# Designing a nanobody against a DUF721 domain-containing protein

The target was a DUF721 domain-containing protein from Terriglobus.

Target sequence: MQTMRDLLRSVLGDSLSALPPVERLAAAWPVAAGSSIAVHSLVARLEGTVVTVHVADRAWLQQLRSMTPQLRGELSRIARVPLTDILFEYSHD

Starting nanobody, numbered sequentially along the chain: DVQLVESGGGSVQAGGSLRLSCAASGKTSSIVAMGWFRQAPGKEREGVAAGLTLIPMTYYADSVKGRFTVSLDNAENTVYLQMNSLKPEDTALYYCAAAAKFGGMYLRPKRYAYWGQGTQVTVSS

All structures and outcomes below come from computational predictions assessed at the interface, not from measurements.

## Step 1: G103Y

In CDR3, G103 made a backbone-to-backbone hydrogen bond with target A26. Replacing it with tyrosine reduced predicted binding, and the starting design remained the incumbent. Y103 only grazed target L42, while the hydrogen bond and several contacts elsewhere disappeared. Glycine probably allows a close backbone approach that a bulky ring obstructs.

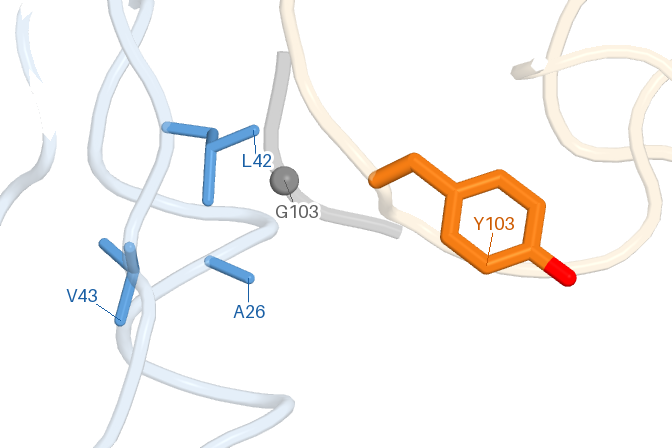
G103Y near target A26, L42 and V43, with the old side chain in gray, the new one in orange and target residues in blue. Dashes in these pictures mark polar contacts in a single prediction; the discussion ignores those that don't recur across predictions.

## Step 2: K101A

K101, also in CDR3, had no stable contact with the target. With alanine there, predicted binding was essentially unchanged, and the incumbent stayed. A101 made no lasting contact either, suggesting that the lysine side chain contributed little.

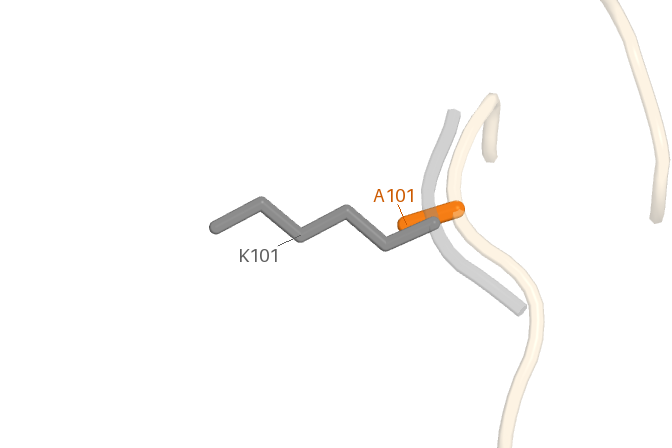
K101A, with no target residue close enough to be drawn.

## Step 3: Y59L

Y59 in CDR2 lay against the helical target residues S35, A38 and V39. Leucine improved predicted binding, making this design the incumbent. L59 kept S35 and V39 but gave up A38, and binder M57 lost target S35. The lost contacts do not explain the gain, though a smaller aliphatic side chain may fit this helix surface more comfortably.

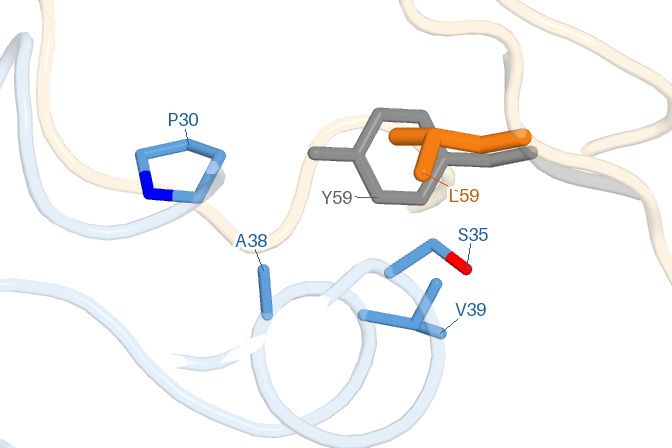
Y59L beside target P30, S35, A38 and V39.

## Step 4: T58V, M105N and R108V

T58 in CDR2 brushed target S35, and R108 in CDR3 brushed target A56 and D93. M105, also in CDR3, contacted target H40, S41, L42, V55 and A56 and formed backbone hydrogen bonds with A38 and S41. The three replacements greatly reduced predicted binding and were dropped. No reliable bound arrangement emerged. Exchanging a well-embedded methionine for a short, polar asparagine is the likeliest cause, but it was not tested alone.

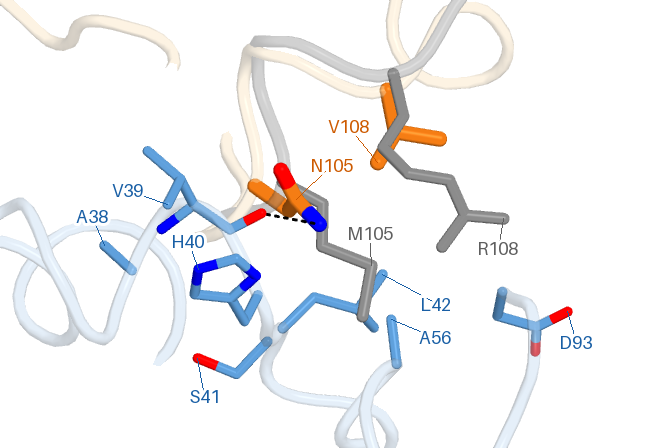
M105N and R108V with target A38, V39, H40, S41, L42, A56 and D93.

## Step 5: L52Y

L52 in CDR2 rested on target P30. Predicted binding was reduced by tyrosine, so the incumbent kept leucine. Y52 still met P30, and binder M57 regained target S35, but binder G103 lost a backbone hydrogen bond that it made with target V43 in the incumbent. In this background, the larger ring may have disturbed the seating of CDR3.

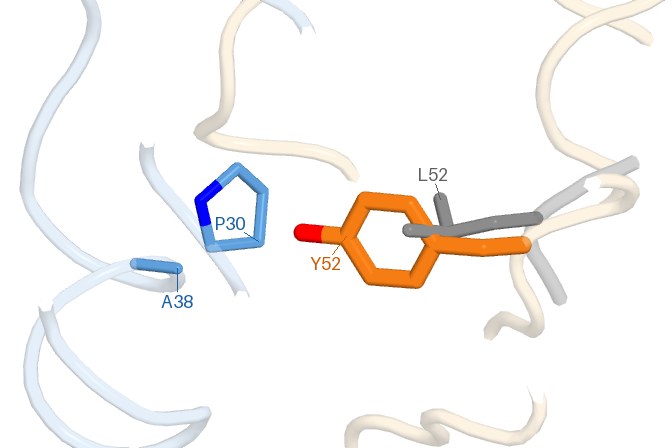
L52Y next to target P30 and A38.

## Step 6: F102W and R111T

In CDR3, F102 covered target L19, A26 and A27, while R111 leaned on target L42. This pair sharply reduced predicted binding and was not retained. W102 held only A27, and T111 had no lasting contact. Backbone hydrogen bonds also vanished, from binder G103 to target A26 and V43 and from binder M105 to target A38. An oversized indole may have displaced the loop, although the loss of the arginine could also have contributed.

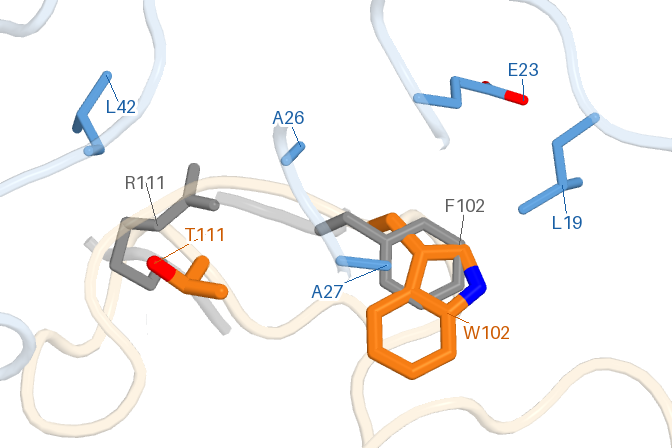
F102W and R111T among target L19, E23, A26, A27 and L42.

## Step 7: L59Y, F102V and M105F

Binder L59 touched target S35 and V39, F102 touched target L19, A26 and A27, and M105 occupied its site from target H40 to L42, beside V55 and A56. Predicted binding was greatly reduced, and the incumbent stood. The complex could not be modelled with confidence. Since the starting design had accommodated Y59, suspicion falls mainly on the CDR3 replacements: valine has less reach than phenylalanine, and phenylalanine is bulkier and stiffer than methionine.

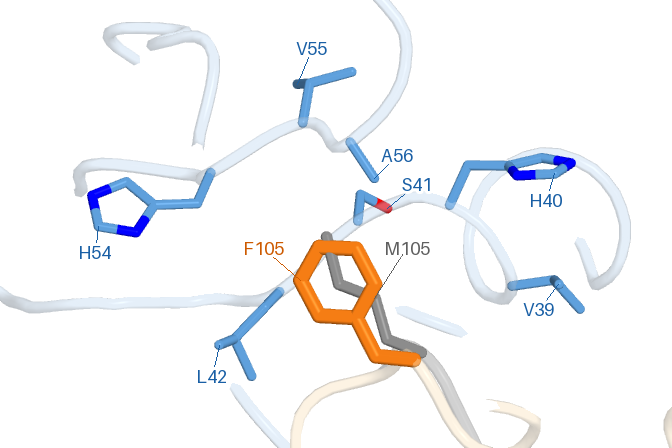
M105F with target V39, H40, S41, L42, H54, V55 and A56.

## Step 8: M105F, R108N and P109E

Of these CDR3 residues, M105 lay against target H40, S41, L42, V55 and A56, R108 skimmed target A56 and D93, and P109 had no persistent contact. A large reduction in predicted binding followed, and none of the replacements was kept. Again there was no dependable pose. M105F was shared with step 7, but removing a proline could also have loosened the loop.

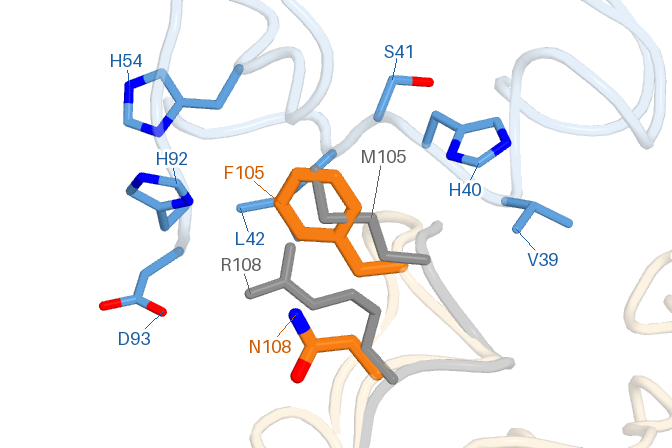
M105F and R108N near target V39, H40, S41, L42, H54, H92 and D93.

## Step 9: F102M

The ring of binder F102 sat against target L19, A26 and A27. Methionine reduced predicted binding, leaving the incumbent in place. M102 kept A26 and A27 and traded L19 for E23, while binder M57 picked up target G34 and S35. A flexible chain probably covers this helix face less effectively than a flat ring, even when it reaches similar residues.

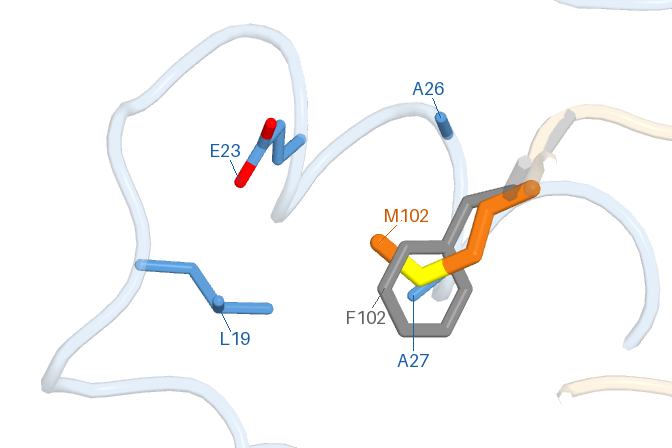
F102M against target L19, E23, A26 and A27.

## Step 10: L52Y, A100I and K101R

Binder L52 contacted target P30, whereas A100 and K101 in CDR3 made no sustained target contact. Together the replacements improved predicted binding, and all three entered the incumbent.

Y52 stayed on P30, and neither I100 nor R101 engaged the target steadily. The differences lay elsewhere. Binder I55 gained target A27 and P30, binder F102 gained target V22 while losing L19 and A27, and binder G103 lost its hydrogen bond to target A26. Because L52Y alone had reduced predicted binding, the gain appears to need one or both CDR3 replacements, perhaps through their effect on loop shape.

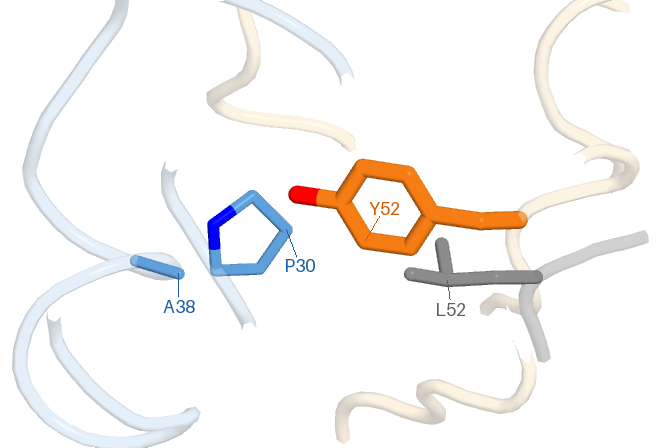
L52Y with target P30 and A38.

## Step 11: F102H

Binder F102 now lay across target V22, E23 and A26. With histidine, predicted binding was strongly reduced, so phenylalanine stayed. H102 contacted A26 and A27 instead. Binder I55 lost target A27, although binder M105 recovered a backbone hydrogen bond with target A38. Histidine is aromatic but smaller and more polar, so this result and step 9 suggest that the site prefers a ring that is also nonpolar.

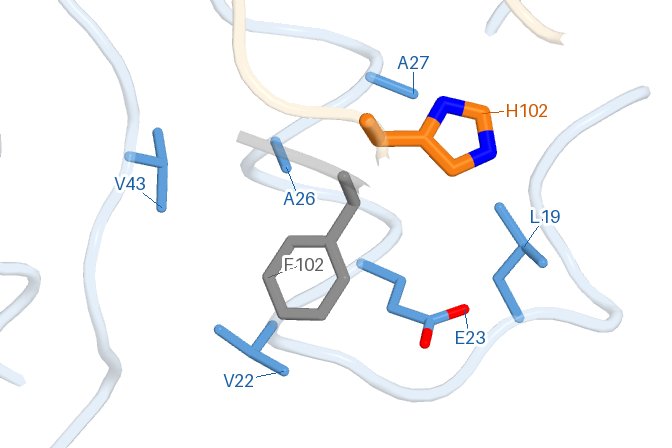
F102H among target L19, V22, E23, A26, A27 and V43.

## Step 12: G103W and M105I

Binder G103 and M105 formed backbone hydrogen bonds with the target strand, at V43 and S41 respectively, and M105 also contacted target H40, S41, L42, V55 and A56. The double replacement reduced predicted binding severely and was discarded. No trustworthy pose was obtained. Tryptophan may have blocked the backbone's approach, as tyrosine seemed to in step 1, and branched isoleucine may have fitted poorly where methionine had been. Their effects cannot be separated.

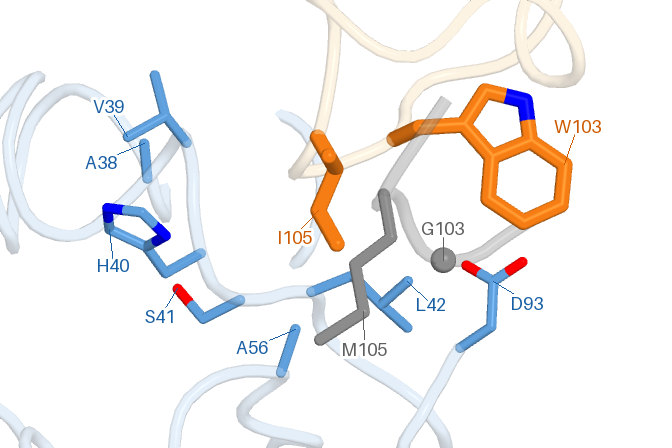
M105I and G103W with target A38, V39, H40, S41, L42, A56 and D93.

## Step 13: I55N

I55 in CDR2 nestled against target L12, A27 and P30, all nonpolar helix residues. Asparagine greatly reduced predicted binding, and the incumbent was retained. The nanobody adopted a different pose, with N55 hydrogen bonding to the backbone of target S41. A polar amide was probably unsuited to the hydrophobic patch that had helped orient CDR2.

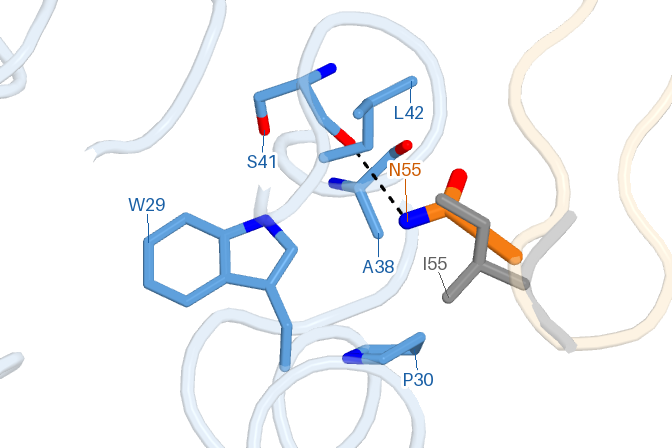
I55N with target W29, P30, A38, S41 and L42, the old binder overlaid on the new pose.

## Step 14: I55V and T58I

In CDR2, I55 contacted target L12, A27 and P30, and T58 only just reached target S35. Predicted binding was improved, and the design with both replacements became the incumbent. V55 kept L12 and A27 and exchanged P30 for V31, while I58 remained marginal at S35. Binder L54 gained target A27, and binder P56 lost target L8. A smaller, still hydrophobic residue at 55 may have let the loop settle better, but neither replacement was isolated.

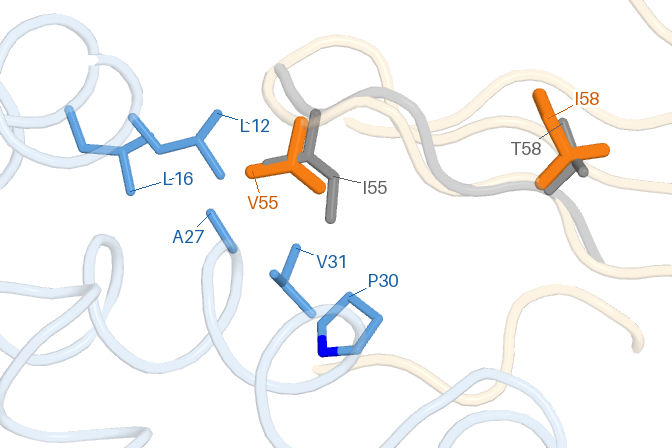
I55V and T58I near target L12, L16, A27, P30 and V31.

## Step 15: P56V

P56 in CDR2 had only a glancing contact with target L12. Valine brought a large reduction in predicted binding and was not carried forward. V56 had no stable target contact. So small a contact change hardly explains the result; proline's ring may instead have held the backbone in a shape that positioned its neighbors.

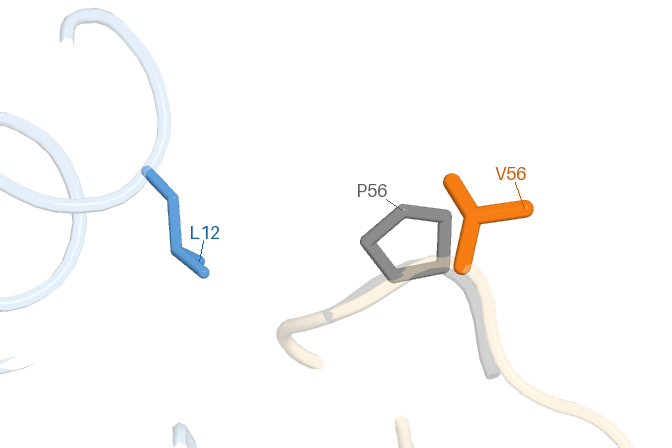
P56V beside target L12.

## Step 16: Y52R

Binder Y52 lay on target P30. Predicted binding was greatly reduced by arginine, and the incumbent held. The pose shifted, placing R52 against target A27. Binder L54 moved from target A27 to L19, binder V55 lost target V31, and binder M105 lost target V55. Leucine and tyrosine had both offered P30 a nonpolar surface, which a long, charged side chain probably could not reproduce.

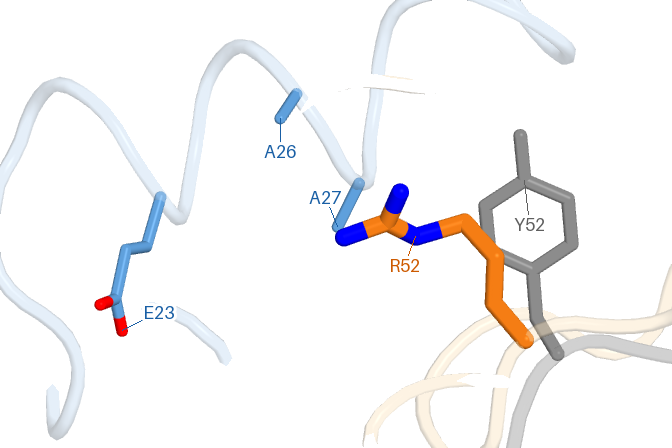
Y52R with target E23, A26 and A27, the old binder overlaid on the new pose.

## The final design

The best design came from step 14 and carried L52Y, I55V, T58I, Y59L, A100I and K101R. Its predicted binding was greatly improved over the start, and its interface was modelled with confidence.

Final sequence: DVQLVESGGGSVQAGGSLRLSCAASGKTSSIVAMGWFRQAPGKEREGVAAGYTLVPMILYADSVKGRFTVSLDNAENTVYLQMNSLKPEDTALYYCAAAIRFGGMYLRPKRYAYWGQGTQVTVSS

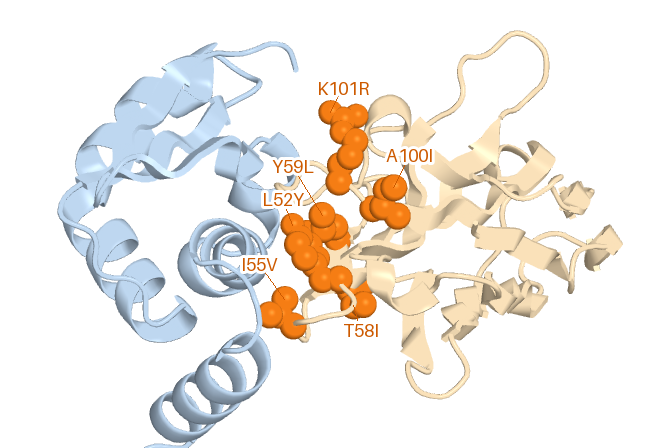
The final complex, with the target in pale blue, the binder in pale orange and side chains that differ from the start as orange spheres.

## What the target wants from a binder

The predictions favored a largely nonpolar CDR2 against the target helices. Binder L54 covered target L16 and A27, a compact hydrophobic residue at 55 met target L12, A27 and V31, and M57 lay on target P30 and S35. Leucine was preferred to tyrosine at binder 59, against target S35 and V39. Position 52 suited leucine or tyrosine on target P30, with tyrosine favored only in the company of I100 and R101. Proline was favored at 56 despite its minimal contact.

In CDR3, the predictions favored phenylalanine at 102 against target V22, E23 and A26, and glycine at 103, whose backbone bonded to target V43. M105 joined a backbone bond to target S41 with broad side-chain contact. Every design lacking it lost a confident pose, although each carried other replacements too. Binder L107 on target V39 and K110 on target D93 completed the interface but were never varied.

The predictions argued against a polar residue at binder 55, arginine at 52, valine at 56, methionine or histidine at 102, and a bulky ring at 103.